# Reading the interface between a minibinder and a DUF4347 protein

The starting design is an 88-residue minibinder directed at a DUF4347 domain-containing protein from Alphaproteobacteria. All structures and effects described here come from computational prediction, not measurement.

Target sequence: MIIAACTDDRMVEDIARDAAKGNHHVFGEWYKVFDRDIPDLRPTEKLFIVAHGAAFGDEGQPVIGSKGDDFYLTARDLNKNLTILPEGYSGGVYVYACLSATPGAGGLSFVESYKALIGPSFPKMSAWGQTGKPSGPLPPPTDKSWVEARGGK

Starting binder: MKFFFSALFILYKLRELLKRGKSLEEIAEELKEEAEYAEENDGATVSLEVEDGKLYVSADGPDQDTVEGRLKRVKEKIEKNYNVSIEI

Computed backbone of the complex, before any changes:
């Protein structure tokens, strides 16, 4: 499953749509935030979140979301609002956003903060991010550009 | 299942629907499902009413103190640009 978490830029939507069309067996269906209801994940289904990102976006906290300040998520926001993880979920959450695996002011990246918050409820889940400025097609989950959140084992 | 059910994210969806040029009546109807979901899941208490061409929104939830600054910013941006009144 792919979620396009952006309200002001077609680039994020185009990446999500192109991945879902070109590699449906890898990524599954794509959804845009605020467009329609997003179904629950299967217990082992990989989730890809495509967004813009910043390591110091909200009071020094990492954020993902829109290109501007219209809409953004902290790791806490994602943990509270991403309600599609089934009981016992053991899949991976892959955050394709700038600096989503790069530490913010608190010393944790977006995906490290997310894993720390959700880990008690979903101990078998893994979280993955990017350390650079990802551009172009959404990489498959086996791509070496994916960085697993610390403490994810 | 709904992706967002907190007061802040209901306001984010409100702003997105306004930017798409939907009528205030369409917005109130579409957000009614989000408000019901948020209440059923203890995320927020939200009411929406259109009166005299103005949308009145009230939103209260358990996470508002942690996001007070963000709530104020999105409220101000909406009220500045649209015929909407928001109480938080």

The binder's N-terminal loop lies along target V33, F34, I38 and N81 through I84. Helix 1 covers target F34, F71 and L73, with charged side chains reaching D35 and D70. From helix 3, binder R70, R73 and K77 meet target D69, Y72 and D77.

Each step makes substitutions in the reference, meaning the best design so far. Substitutions always belong to the binder, and the residues they touch belong to the target.

## 1. F5Y and R15L

F5, in the N-terminal loop, rests on target T83. R15, in helix 1, lies against D70 and forms a salt bridge with it. Given F5Y and R15L, the binder will likely bind the target better, and both are carried forward.

Y5 keeps T83 and adds hydrogen bonds to the K80 backbone and, through a backbone group, to N81. L15 still touches D70, while binder R73 gains a salt bridge with D58. The added hydrogen bonds may help, but the substitutions cannot be credited separately.

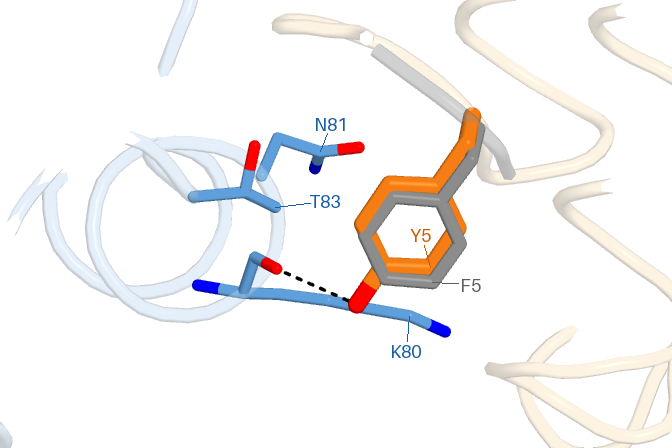
F5Y near target K80, N81 and T83, with the old side chain gray, the new one orange and target residues blue. Each close-up shows one of several predicted models, with close polar atoms joined by dashes; a bond that most other predictions lack is treated as absent in the text.

## 2. Y5K and R70Q

Y5 contacts target K80, N81 and T83. R70, in helix 3, lies on Y72, hydrogen-bonds to it and pairs with D77. With Y5K and R70Q, the target is predicted to find the binder a far looser partner. The reference stands.

Both new residues only graze their former partners, and binder F9 leaves F71 and L73. Lysine lacks tyrosine's ring and glutamine lacks arginine's charge, so either loss could matter.

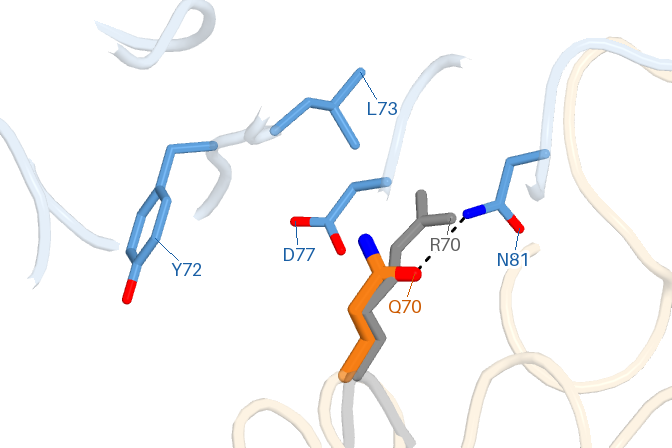
R70Q near target Y72, L73, D77 and N81, with the old binder overlaid on the new pose.

## 3. F3I and Y12W

Loop residue F3 sits against hydrophobic target I3, V33, I38 and L82. Y12, in helix 1, touches F34, D70 and F71. Carrying F3I and Y12W, the binder is expected to bind far worse than the reference, so neither is kept.

The new isoleucine merely brushes N81, and W12 trades D70 for Y72. Binder K2 and S6 lose hydrogen bonds. The bulky tryptophan may disturb how the binder sits, though the loop substitution could contribute.

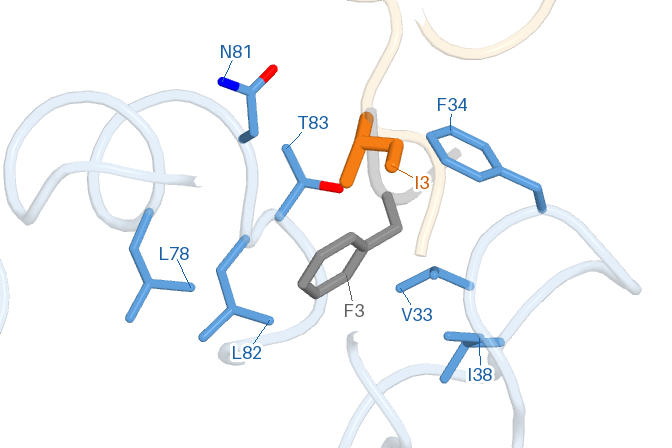
F3I near target V33, F34, I38, L78, N81, L82 and T83.

## 4. F9M

F9, in helix 1, presses against target F71, L73, D77 and N81. The F9M variant is predicted to bind more tightly and becomes the reference.

M9 retains L73, D77 and N81 but gives up F71, so added contact does not explain the gain. A flexible, nonpolar methionine may fit this spot more easily than a rigid ring.

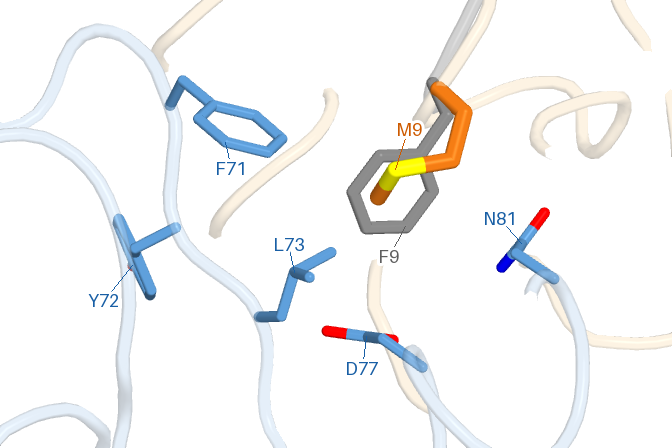
F9M near target F71, Y72, L73, D77 and N81.

## 5. L15M and R20Q

Both positions are in helix 1. L15 touches target D70, and R20 pairs with D35 while lying near the like-charged K32. Following L15M and R20Q, the target is expected to be bound less well, and the reference stays.

M15 still reaches D70, but Q20 has no lasting target contact, and binder Y5 loses its bond to K80. Losing the D35 salt bridge plausibly outweighs any relief from repulsion by K32.

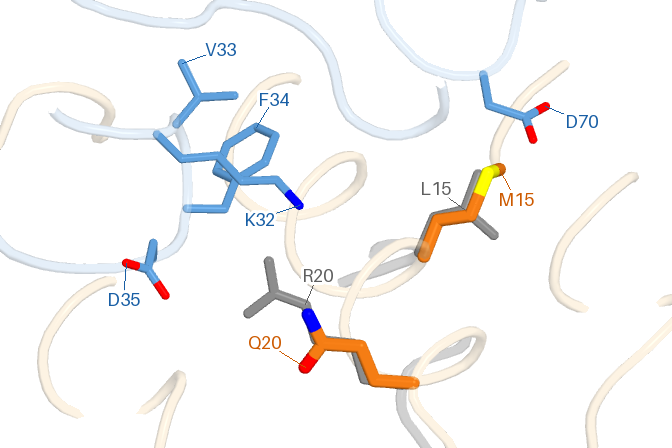
R20Q and L15M near target K32, V33, F34, D35 and D70.

## 6. E16A

E16, in helix 1, lies against target T7 and F34. With E16A in place, predicted binding is about the same, so E16 stays.

A16 touches only T7, while binder R20 and R70 add hydrogen bonds to the F34 backbone and Y72, respectively. The glutamate appears dispensable, perhaps because its neighbors compensate.

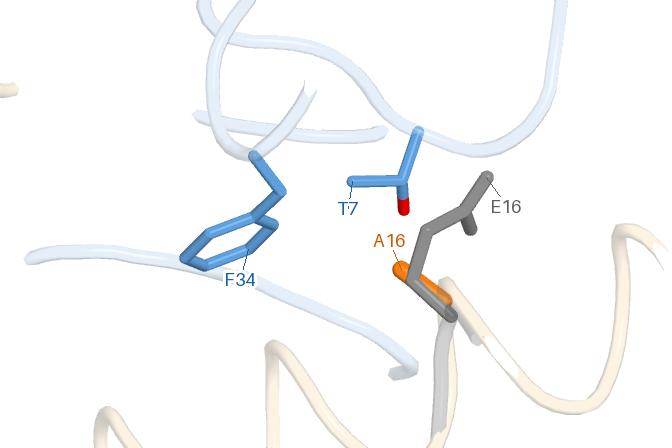
E16A near target T7 and F34.

## 7. Y12W and R73Q

Y12 rests on target F34, D70 and F71. R73, in helix 3, pairs with D58 and hydrogen-bonds to Y72. Given Y12W and R73Q, the binder will likely bind far worse, and both are dropped.

The prediction yields no reliable arrangement of the complex, so new contacts cannot be read. Y12W is shared with step 3, which casts suspicion on its bulk without isolating it.

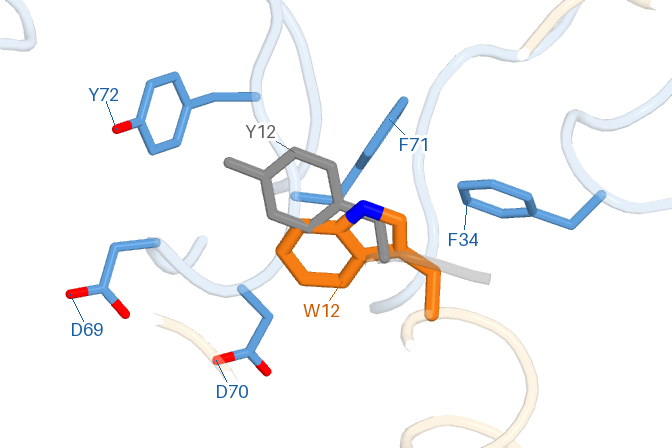
Y12W near target F34, D69, D70, F71 and Y72.

## 8. F3T and Y12I

F3 contacts target I3, I38 and L82, and Y12 contacts F34, D70 and F71. With F3T and Y12I, the target is predicted to find an essentially unchanged partner. The reference stands.

T3 only skims the surface, but I12 holds F34 and F71, and binder F4 gains a backbone hydrogen bond with N81. Neither original ring seems essential, which points further toward tryptophan as the difficulty in step 3.

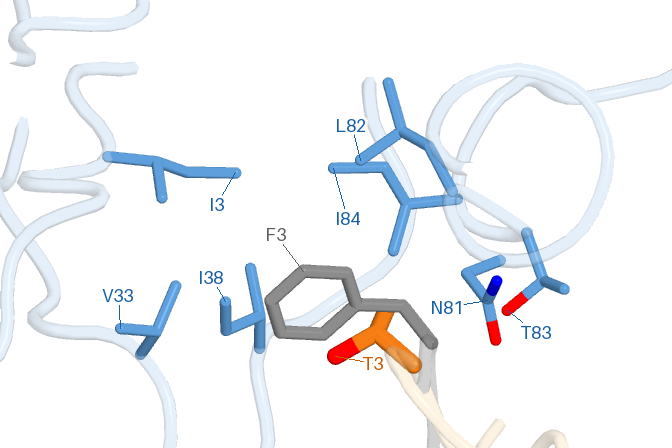
F3T near target I3, V33, I38, N81, L82, T83 and I84.

## 9. L15K and R70M

L15 touches target D70. R70 lies on Y72, bonds to its backbone and pairs with D77. Carrying L15K and R70M, the binder is expected to bind far worse than the reference, and neither is kept.

The complex cannot be modelled with confidence. Methionine has length but cannot reproduce arginine's polar interactions. That seems the likelier cause, since the starting design accommodates a positive charge at position 15.

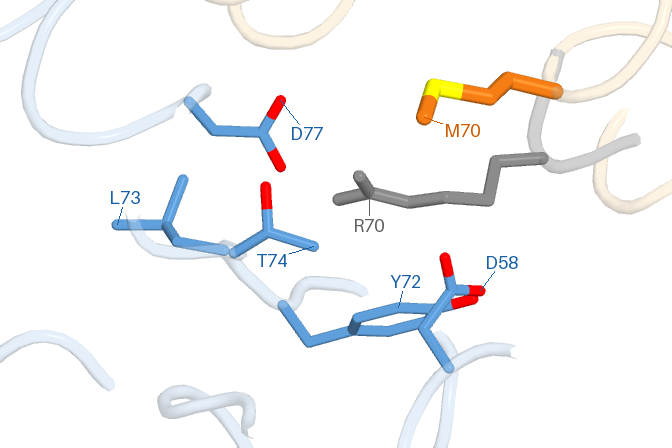
R70M near target D58, Y72, L73, T74 and D77, with the variant overlaid on the earlier design's pose.

## 10. Y5T and R70T

Y5 engages target K80, N81 and T83, while R70 bridges Y72 and D77. The Y5T and R70T variant is predicted to bind far less tightly and is set aside.

The binder shifts on the target. T5 makes no sustained contact, and T70 touches L73 and D77, with a backbone hydrogen bond but no salt bridge. Threonine is probably too short to take over either role.

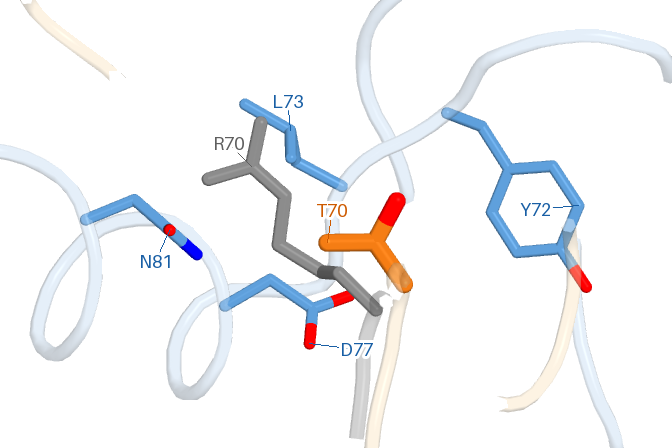
R70T near target Y72, L73, D77 and N81, with the old binder overlaid on the new pose.

## 11. M1R

In the reference, the terminal M1 only brushes target I38 and D40. Following M1R, the target is expected to be bound about as well as before, so M1 stays.

R1 lies against D40 and forms a salt bridge with it. A charge pair at a mobile chain end may gain little over contact with water.

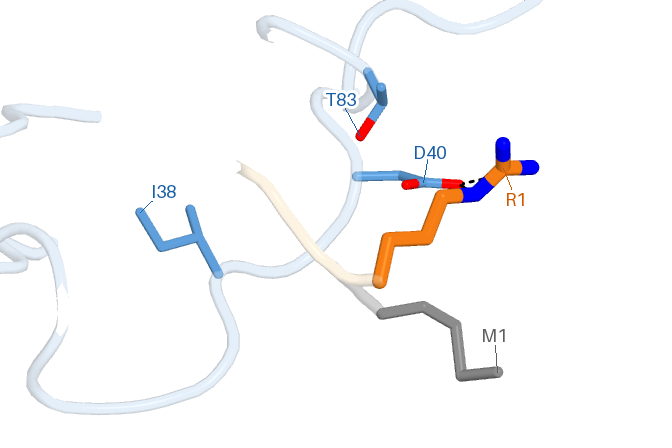
M1R near target I38, D40 and T83.

## 12. F4M and R73E

Loop residue F4 touches target V33, F34, F71, L73 and N81. R73 engages D58 and Y72. With F4M and R73E in place, predicted binding is about the same, and the reference stands.

M4 touches T83 instead, and E73 only grazes Y72. The contacts do not explain this tolerance, but it suggests that neither original side chain is essential, and that R73Q is not the main cause in step 7.

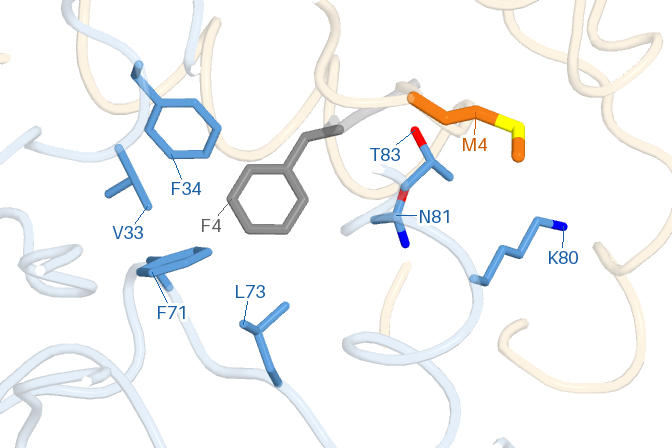
F4M near target V33, F34, F71, L73, K80, N81 and T83.

## 13. R70S and R73S

These helix 3 arginines both contact target Y72, with R70 pairing with D77 and R73 with D58. Given R70S and R73S, the binder will likely bind far worse, so both arginines stay.

S70 hydrogen-bonds to D77 but loses Y72, and S73 hardly reaches the target. Since position 73 accepts a charge reversal in step 12, losing R70 is the more probable cause.

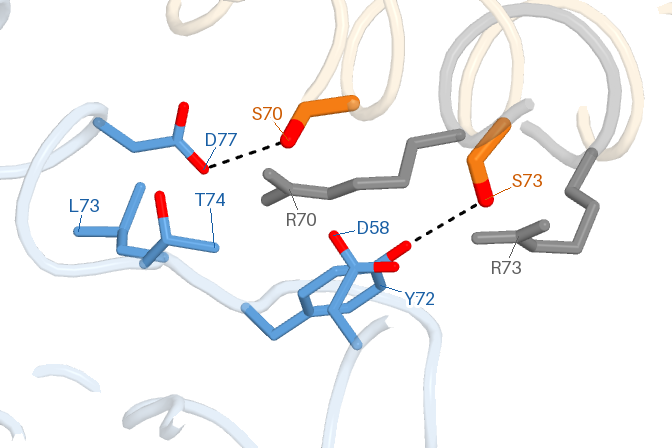
R70S and R73S near target D58, Y72, L73, T74 and D77.

## 14. K2L and F3Y

In the N-terminal loop, K2 pairs with target D37 and makes a backbone hydrogen bond to T83. F3 touches I3, I38 and L82. With K2L and F3Y, the target is predicted to find a tighter partner, and this variant becomes the reference.

L2 nestles against I38, L82, T83 and I84, and its backbone bonds to that of I38. Y3 takes over the bond to T83, while binder M1 reaches D37 and D40. The loop appears to slide, handing the hydrophobic patch to leucine. Any benefit belongs to the pair.

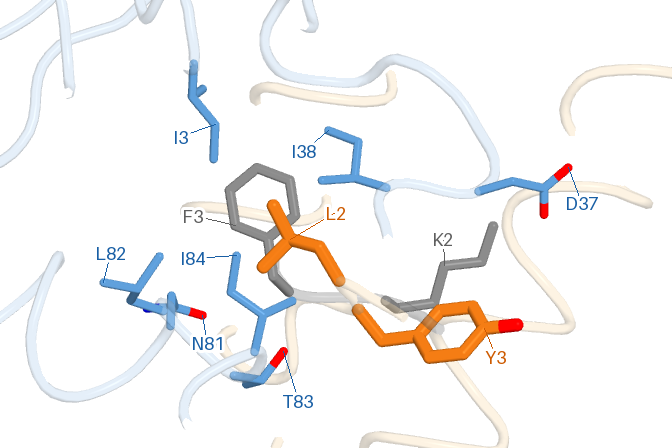
K2L and F3Y near target I3, D37, I38, N81, L82, T83 and I84.

## 15. K13P and E16L

In helix 1, K13 rests on target F34, and E16 touches T7 and F34 and now pairs with K32. Carrying K13P and E16L, the binder is expected to bind far worse than the reference, and both are dropped.

No dependable placement emerges. Proline lacks the backbone NH that a helix needs and may distort helix 1. It is the stronger suspect because E16A is tolerated, although leucine is not tested alone.

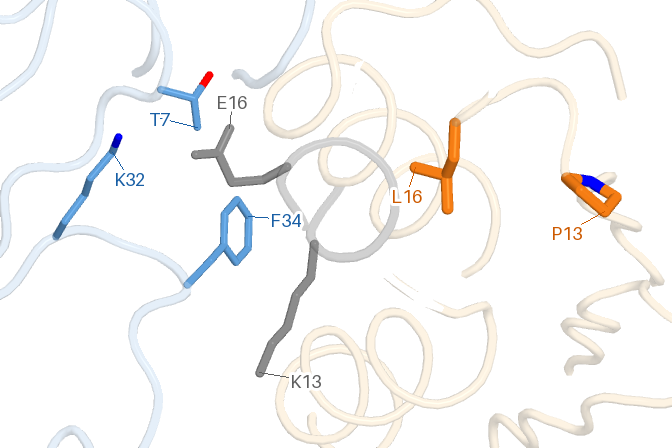
E16L and K13P near target T7, K32 and F34, with the variant overlaid on the earlier design's pose.

## 16. F4P and R20K

F4 now touches target F34 and N81. R20, still near K32, pairs with D35 and bonds to the V33 backbone. The F4P and R20K variant is predicted to bind far less tightly, so the reference stays.

K20 keeps only the salt bridge, and P4 scarcely meets N81. Binder L2 loses its backbone bond to I38, and M1 moves to T83. Proline's constrained backbone may misalign the loop, though R20K could contribute.

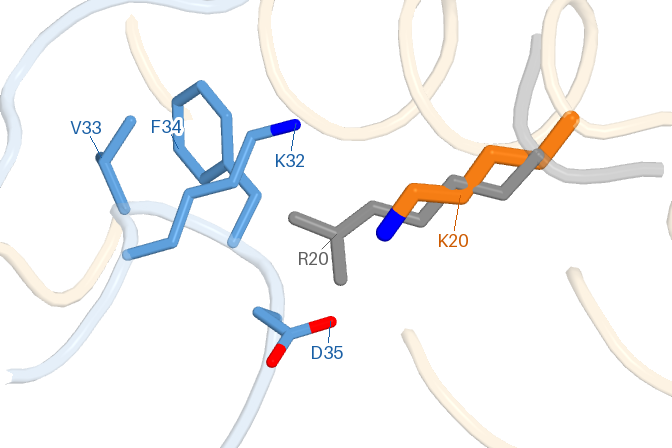
R20K near target K32, V33, F34 and D35.

## 17. M9Q and K77Q

M9 now lies against target F34, F71, L73 and N81. K77, in helix 3, forms salt bridges with D69 and D70. Following M9Q and K77Q, the target is expected to be bound far worse, and neither is kept.

The binder's position becomes too uncertain to interpret. One glutamine brings a polar amide to a largely hydrophobic surface, and the other removes a charge facing aspartates. Either could account for the result.

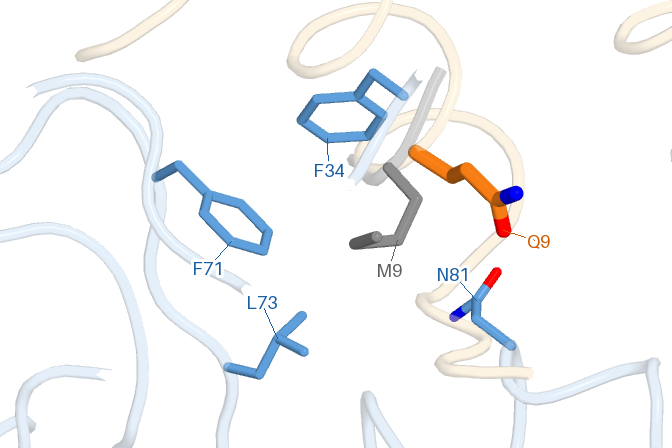
M9Q near target F34, F71, L73 and N81, with the variant overlaid on the earlier design's pose.

## 18. Y12D and L15F

Y12 contacts target F34, D70 and F71, and L15 also touches D70. With Y12D and L15F in place, predicted binding is far worse. The reference stands.

Again, no trustworthy complex is obtained. Aspartate would put a negative charge beside D70 and remove the hydrophobic contact that tyrosine and isoleucine both provide. The larger F15 might add crowding.

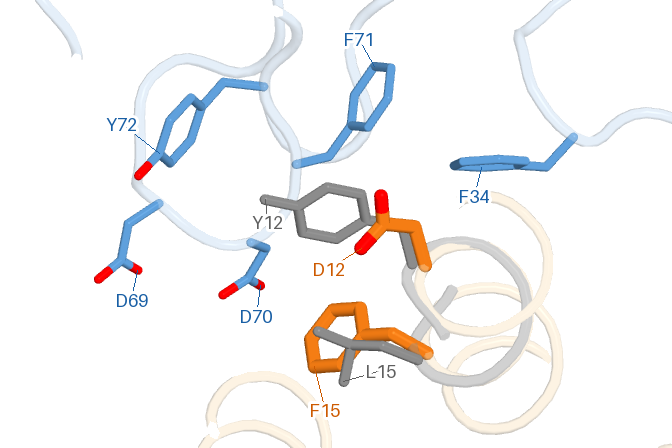
Y12D and L15F near target F34, D69, D70, F71 and Y72, with the variant overlaid on the earlier design's pose.

## What the predictions favor

The best design comes from step 14 and carries K2L, F3Y, F5Y, F9M and R15L. Its interface is modelled with confidence, and it is predicted to bind far better than the start.

Final binder: MLYFYSALMILYKLLELLKRGKSLEEIAEELKEEAEYAEENDGATVSLEVEDGKLYVSADGPDQDTVEGRLKRVKEKIEKNYNVSIEI

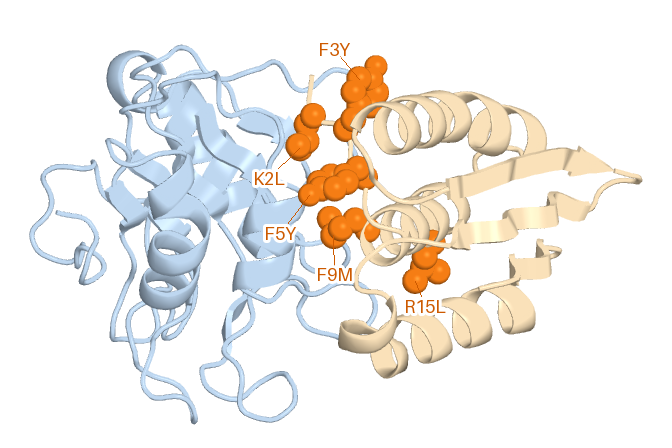
The final complex, with the target pale blue, the binder pale orange and side chains that differ from the start as orange spheres.

Along the N-terminal loop, the predictions favor leucine at binder position 2, paired with Y3, to cover target I38, L82 and I84. They also favor tyrosine at position 5 against T83, with backbone hydrogen bonds securing the loop.

On helix 1, they favor nonpolar contact with target F34, F71 and L73: methionine over phenylalanine at position 9, and tyrosine or isoleucine at 12. Leucine at 15 serves beside D70.

Among the charged residues, binder R70 has the strongest case, spanning target Y72 and D77. Every variant lacking it has far worse predicted binding, although each carries a second substitution. Binder R20, facing D35, and K77, facing D69 and D70, seem worth keeping on thinner evidence. Positions 1, 16 and 73 have some latitude.

The predictions argue against short or uncharged replacements for R70, tryptophan or aspartate at 12, glutamine at 9, and proline at 4 or 13, with the caution that each of these is seen only in combination.